Scientist: An aspartate in a target loop sits where the antibody's heavy and light chains meet. The target is DNA-directed RNA polymerase from a Nitrospinota bacterium, possibly just one domain of it.

Target sequence: MMFDTYLYSQAKKKISHKYLLVNIITMRMKQIVDGADPLIDPEGMHPLNIALKEIAEGLIEPHKEEIKSGEDLFGPE

Starting antibody Fv: VH: QVQLVQSGAEVKKPGASVKVSCKAFGYDFTTYNIHWVRQAPGQGLEWVGWINPKTGSTRYAQKFQGRVTMTRDTSISTAYMELSRLRSDDTAVYYCARRPYSTGDREGSWGQGTMVTVSS VL: DIQMTQSPSSVSASVGDRVTIACQASQYVTKGFNWYQQRPGKAPQLLIYAASYLQSGVPSRFSGSGSGTDFTLTINSLQPEDFATYYCQQRYSSLWTFGGGTKLEIK

Backbone model:
């Protein structure tokens, strides 16, 4: 079970707000564990890395409500 | 190349059960959920549920809960959908489908369909 | 459940025309959204994945756009083989939900 630092760096380019990124990763991991089909080819990847790759490829974007909540709770980046 | 091949057409009377098979080729069967989708004549697509072939875990649409059972046999890369207490409005083509690869074939992520006709 | 509302339910058009089909999700689905083409007597075939990416082998006259809840499929310069039924689908959640379909008929 390896955290993929390259995928994380790519995902961070898409979602630069650190706490928003973590919340979206966590939410998507839970969805995948609960049976949502990955939007990428999972090829045996851990759900964490699947979520990172989905974000890095621009397939998971923050919803307007999530962006606002992140700014309210954690401030602007 | 991914391919899903389904069992042949079935004609059933109301109250009976039908079991449709879906054999997978060209990929590791245990890696992707198999979804079942049906289409009544002249109607749209209706999701029935999925099975995780690795674990046997299932999820069914509310409409089919209690009448549908999805199983699999990983040794022959085959998924099954059984629908019980059939009614005439269960007449439909039943498809199995796998999520497509992002770069995968345009064909092969859906089976060819199995016509199930329920008539008295 | 996420409802997918597709419009129009049918459209009549001529070869060479441009057609646009809309689909709205009742909840945010990000780019977990596909378009399928179904020709009579055939299984649905993936046309566009992740809202805007053409599946392999799909002609460039097809394009998709949108994210979140509002999506469109555009077919430029219709060809005879494009007269089919089109379905939108969300696959973001653990369930699949399809739109009601749009039948594209020759005028």

With each chain numbered sequentially, not by an antibody scheme, how is the site held?

Colleague: Nothing is measured in a lab; structures and outcomes alike are computed predictions. That aspartate, target D37, hydrogen-bonds with heavy H35 and light W96. The heavy chain lies along target D34 to P42, while the light chain also reaches target R28, Q31 and L59 to H63.

Scientist: The first trial pairs heavy Y to F at position 32 with heavy Y to G at position 101. What happens?

Colleague: Heavy Y32, in CDR-H1, hydrogen-bonds to target D41 and rests on P42; heavy Y101, in CDR-H3, has no stable partner. Predicted binding is unchanged, so the start remains the working design. Heavy F32 loses those contacts and heavy G101 only grazes target D41, suggesting neither tyrosine is essential in this setting.

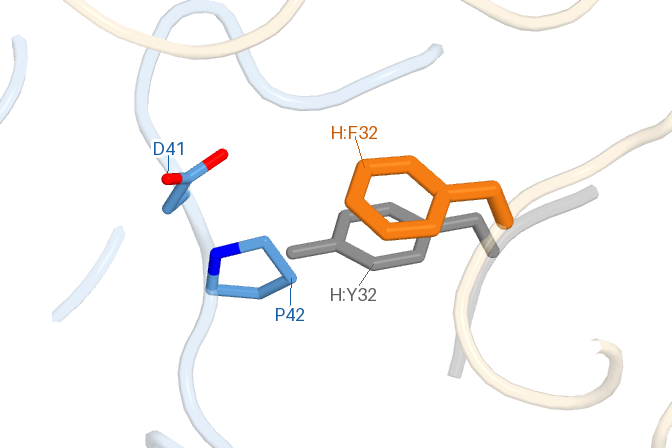
Heavy Y to F at position 32 beside target D41 and P42, with the old side chain gray, the new one orange and target residues blue. Only one of the repeated predictions is pictured each time, with dashes for its possible hydrogen bonds; only those that persist from model to model count as bonds in the text.

Scientist: And light T to S at position 30?

Colleague: Light T30, in CDR-L1, hydrogen-bonds to the backbone of target L59 and E61 and leans on I60. The mutation is predicted to be helpful and is kept. Serine preserves these contacts. Elsewhere, light R91 gains a salt bridge to target D37, light S94 meets target D34, and light Y92 stops packing against target R28. Dropping a methyl group may let the chain settle differently.

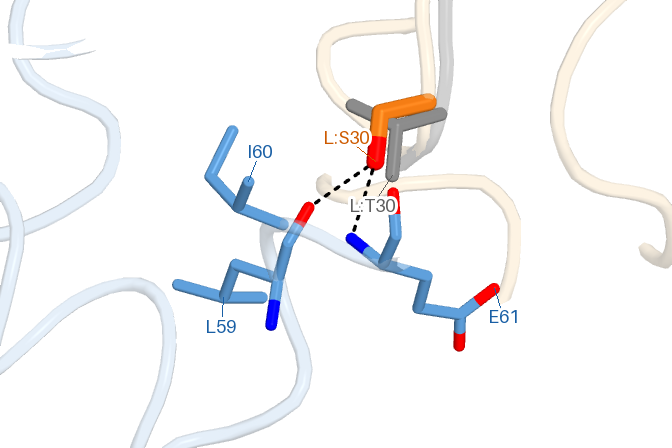
Light T to S at position 30, with target L59, I60 and E61.

Scientist: What about heavy S to K at position 102?

Colleague: In the working design, this CDR-H3 serine hydrogen-bonds to target D41. The swap is predicted to be harmless but is not adopted. Lysine merely brushes target E57, so a positive charge near acidic residues apparently does not guarantee a useful pairing.

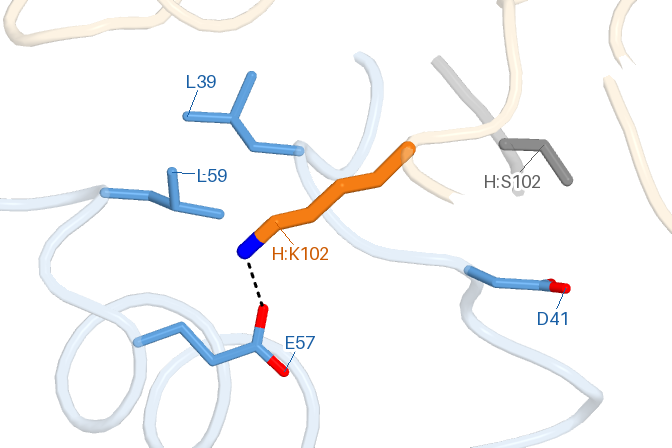
Heavy S to K at position 102, with target L39, D41, E57 and L59.

Scientist: How does heavy R to Y at position 59 fare?

Colleague: Heavy R59, in CDR-H2, forms a salt bridge with target D34. The modelled interface deteriorates, and arginine stays. Tyrosine finds no lasting contact, and the links from light R91 to target D37 and light S94 to target D34 also go. A neutral ring probably cannot replace a long, positive side chain facing an aspartate.

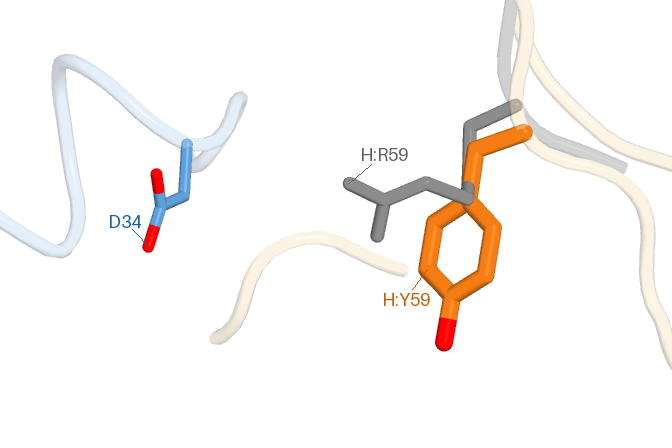
Heavy R to Y at position 59, with target D34.

Scientist: And heavy R to K at position 99?

Colleague: This CDR-H3 arginine lies against target D37, hydrogen-bonds to the backbone of P38 and I40, and pairs with the charge of D41. Predicted binding is unchanged, as is the working design. Lysine keeps all but the bond to target P38, which likely makes it an adequate substitute.

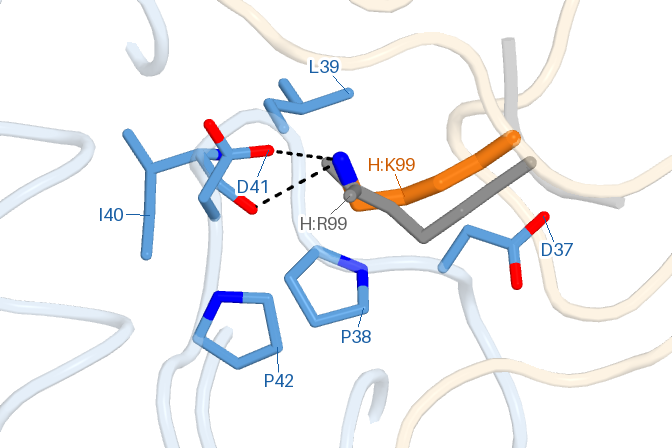
Heavy R to K at position 99, with target D37 through P42.

Scientist: What does heavy T to S at position 31 do?

Colleague: Heavy T31, in CDR-H1, has no consistent contact with the target. The variant comes out level in the prediction and is set aside. Serine makes no contact either, so the methyl group seems unimportant here.

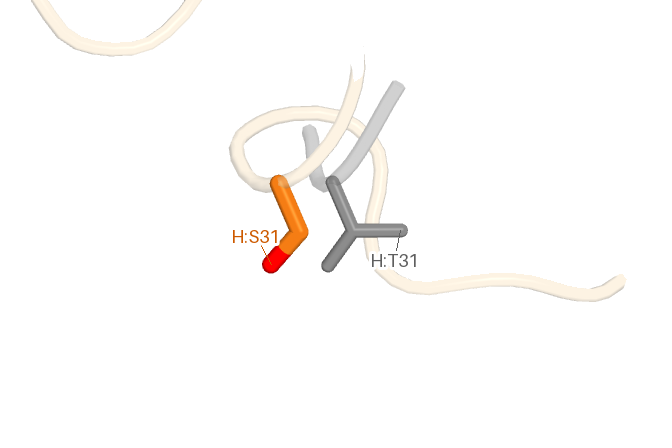
Heavy T to S at position 31, with no target residue near enough to draw.

Scientist: How about heavy S to N at position 102?

Colleague: This replaces the serine bonded to target D41. It is predicted to be harmless, and the working design stands. Asparagine only skims target L39, I40 and D41. As with lysine, the serine's bond appears dispensable at this stage.

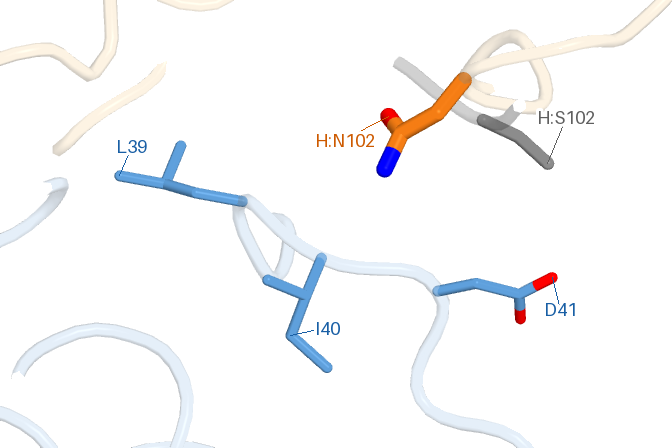
Heavy S to N at position 102, with target L39, I40 and D41.

Scientist: What follows from light K to M at position 31?

Colleague: Light K31, in CDR-L1, lies against target L59, bonds with it backbone to backbone, and forms a salt bridge with target E61. Predicted binding is sharply reduced, so lysine stays. The variant cannot be placed reliably on the target, leaving no new contacts to interpret. Methionine has similar length but no charge, which points to the salt bridge as a likely anchor.

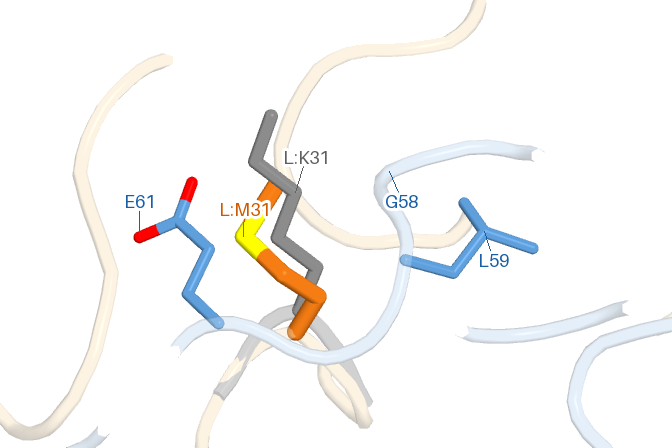
Light K to M at position 31, with target G58, L59 and E61.

Scientist: And light S to N at position 93?

Colleague: This CDR-L3 serine sits at the very edge of target A36 and D37. Predicted binding is unchanged, and the mutation is dropped. Asparagine is equally peripheral, its amide apparently finding no partner.

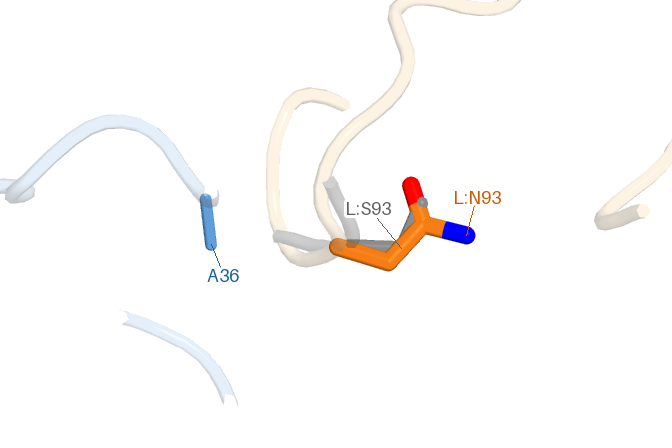
Light S to N at position 93, with target A36.

Scientist: Suppose heavy T to I at position 103 comes with light Y to P at position 92?

Colleague: Heavy T103 hardly reaches target D41. Light Y92, in CDR-L3, bonds to target R28 through its own backbone, hydrogen-bonds to target Q31, and covers Q31 and I60. The pair is predicted to be harmful and is discarded. Isoleucine has no stable contact, proline only grazes target R28 and Q31, and heavy R59 loses its salt bridge. Proline lacks the aromatic ring and constrains the backbone, making it the likelier cause, though the trial does not separate them.

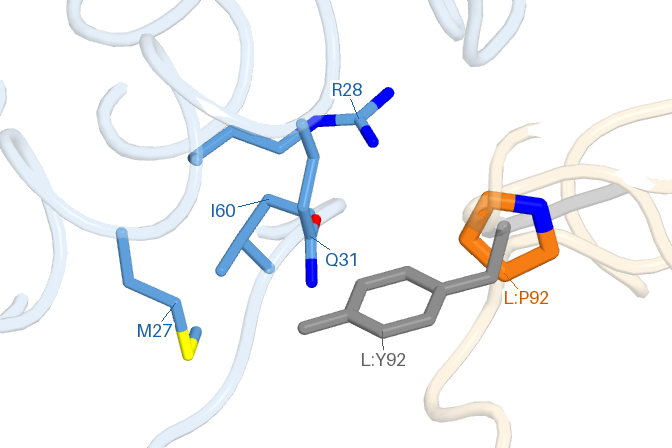
Light Y to P at position 92, with target M27, R28, Q31 and I60.

Scientist: What of heavy S to M at position 102 with heavy T to S at position 103?

Colleague: Heavy S102 bonds to target D41, which heavy T103 just brushes. The pair comes out level in the prediction and is not carried forward. Methionine scarcely meets target L39, and the new serine has no regular partner. This part of CDR-H3 seems loosely engaged in the working design.

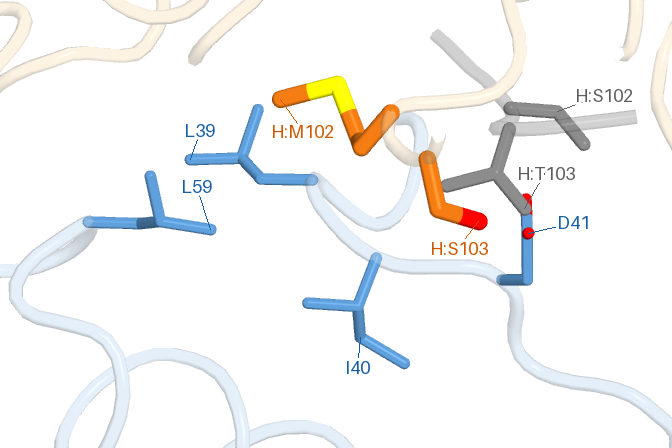
Heavy S to M at position 102 and T to S at position 103, with target L39, I40, D41 and L59.

Scientist: And light Y to L at position 28?

Colleague: This CDR-L1 tyrosine hydrogen-bonds to the backbone of target E61 and rests on H63. The modelled interface improves, and leucine enters the working design. It still rests on target H63, and light Y92 regains its packing against target R28. However, polar links from light S30, S67 and R91 disappear, so the contacts do not readily explain the gain.

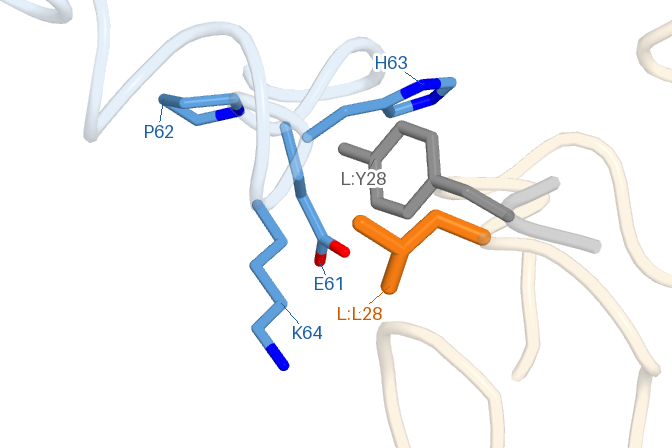
Light Y to L at position 28, with target E61, P62, H63 and K64.

Scientist: How do light S to P at position 93 and light S to T at position 94 do together?

Colleague: Light S93 skims target A36 and D37, while light S94 sits against target G35. The variant comes out behind in the prediction, so both serines stay. The proline's backbone bonds to target R28, threonine meets target Q31 and A36, and heavy N33 engages target G35 and D37. But light Y92 loses its bonds to target R28 and Q31. The new contacts may displace better ones, though neither mutation can be blamed alone.

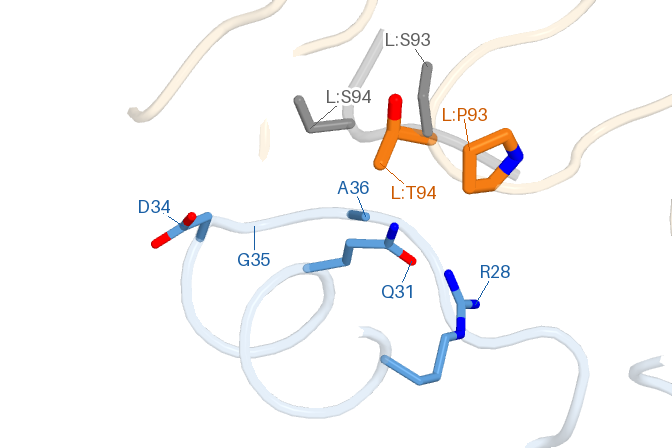
Light S to P at position 93 and S to T at position 94, with target R28, Q31, D34, G35 and A36.

Scientist: What happens with heavy R to G at position 99?

Colleague: Heavy R99 now lies against target D37 and P38 and bonds to the backbone of P38 and I40. Predicted binding is improved, and glycine is carried forward. It has no firm contact itself, but light R91 recovers its salt bridge to target D37. Since lysine behaves like arginine, removing a long, positive side chain may ease repulsion or the cost of burying a charge.

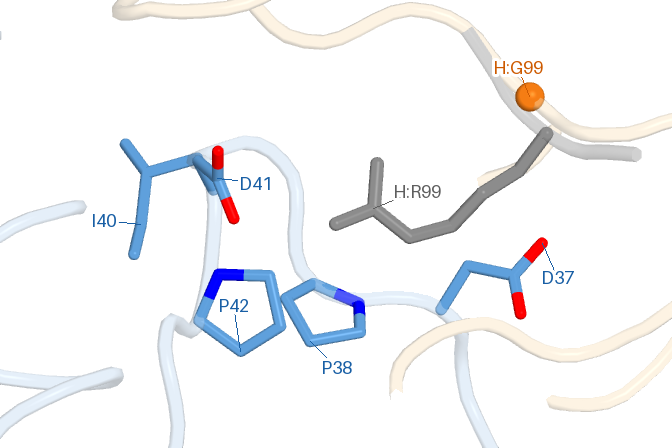
Heavy R to G at position 99, with target D37, P38, I40, D41 and P42.

Scientist: And heavy G to L at position 99?

Colleague: The glycine has no contact to lose. Leucine is predicted to be harmless, though glycine stays. Leucine presses against target D37, and light R91 trades its salt bridge for a bond to that residue's backbone. So the earlier gain probably reflects losing the charge more than small size or that particular bridge.

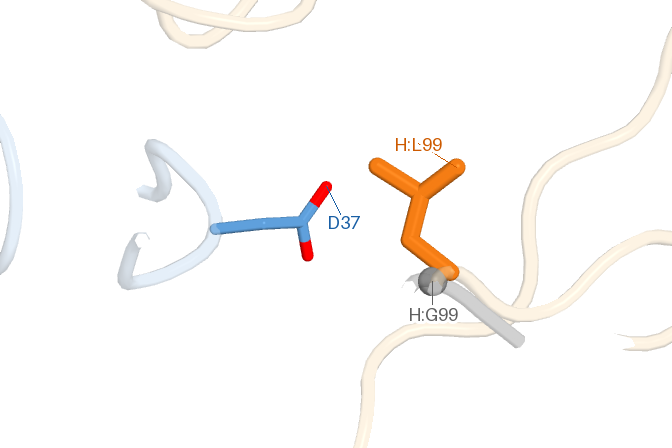
Heavy G to L at position 99, with target D37.

Scientist: What about light L to Y at position 28 with light A to M at position 50?

Colleague: Light L28 rests on target H63, and light A50, in CDR-L2, hardly reaches target L59. The pair comes out ahead in the prediction and joins the working design. The restored tyrosine keeps the contact with target H63 and bonds to the E61 backbone, while methionine spans target L39 and L59. Heavy Y101 engages target D37 as light W96 lets go, and heavy T103 bonds to the backbone of target D41. A longer nonpolar side chain plausibly suits those leucines, but methionine is not tested alone.

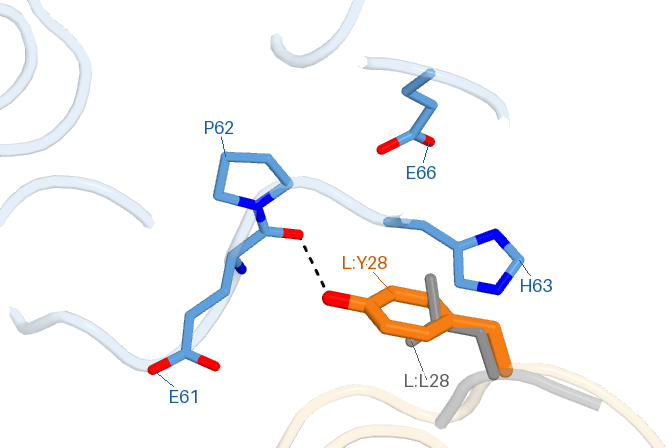
Light L to Y at position 28, with target E61, P62, H63 and E66.

Scientist: How does light R to S at position 91 turn out?

Colleague: This CDR-L3 arginine hydrogen-bonds to the backbone of target D37 and P38 and lies along L39. The mutation is predicted to be very harmful and is rejected. Serine only grazes target D37 and L39. Heavy N33 and H35 gain contacts with target D37, but heavy Y101 loses it, and heavy T103 loses its bond to target D41. Arginine's reach probably holds the target loop where CDR-H3 can meet it.

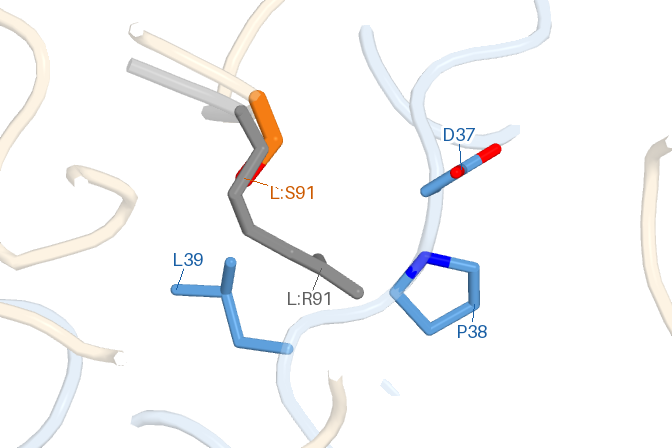
Light R to S at position 91, with target D37, P38 and L39.

Scientist: And heavy Y to H at position 32 with heavy T to S at position 103?

Colleague: Heavy Y32 bonds to target D41 and covers D41 and P42. Heavy T103 now nestles against target I40, K53 and E57 and bonds to the D41 backbone. Predicted binding is reduced, so neither is kept. Both new residues lack stable contacts, and heavy Y101 and S102 lose hydrogen bonds, despite some gains in the light chain. Both positions tolerate mutation in earlier trials, so they may matter more once CDR-H3 is closely engaged, though their shares are unresolved.

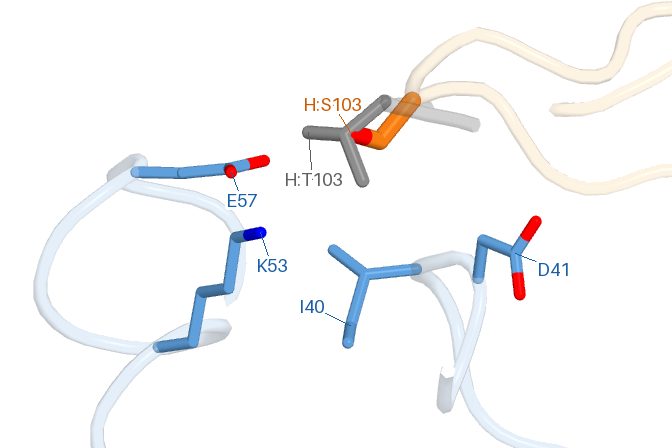
Heavy T to S at position 103, with target I40, D41, K53 and E57.

Scientist: Which variant ranks highest overall?

Colleague: The one with light T to S at position 30, light A to M at position 50 and heavy R to G at position 99, with light position 28 back at tyrosine. It comes out far ahead of the start in the prediction, with a confidently modelled interface.

Its sequence: VH: QVQLVQSGAEVKKPGASVKVSCKAFGYDFTTYNIHWVRQAPGQGLEWVGWINPKTGSTRYAQKFQGRVTMTRDTSISTAYMELSRLRSDDTAVYYCARGPYSTGDREGSWGQGTMVTVSS VL: DIQMTQSPSSVSASVGDRVTIACQASQYVSKGFNWYQQRPGKAPQLLIYMASYLQSGVPSRFSGSGSGTDFTLTINSLQPEDFATYYCQQRYSSLWTFGGGTKLEIK

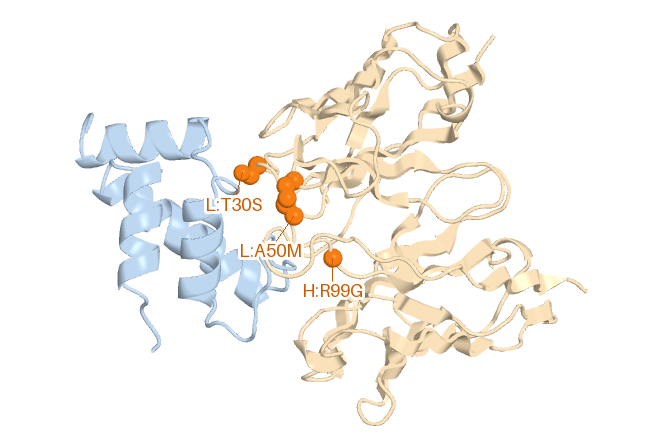
The whole final complex, with the target pale blue, the binder pale orange and side chains that differ from the start as orange spheres.

Scientist: So what does this target want from a binder?

Colleague: The predictions favor long, positive side chains at specific places: light K31 facing target E61, light R91 along the backbone of target D37 and P38, and, with a smaller penalty for its replacement, heavy R59 near target D34. Charge is not favored everywhere on this acidic surface, since at heavy position 99 glycine or leucine is preferred.

They also favor serine at light position 30, beside the backbone of target L59 and E61. With less certainty, because the evidence comes from paired mutations, they favor nonpolar light M50 over target L39 and L59, aromatic light Y92 against target Q31 and I60, and hydroxyl-bearing heavy Y32 and T103 around target D41. In the top design, heavy Y101 also lays its ring along that target loop.

They argue against neutralizing the positive anchors, against the proline-containing CDR-L3 variants, and against trimming heavy Y32 and T103 together once CDR-H3 lies against the target.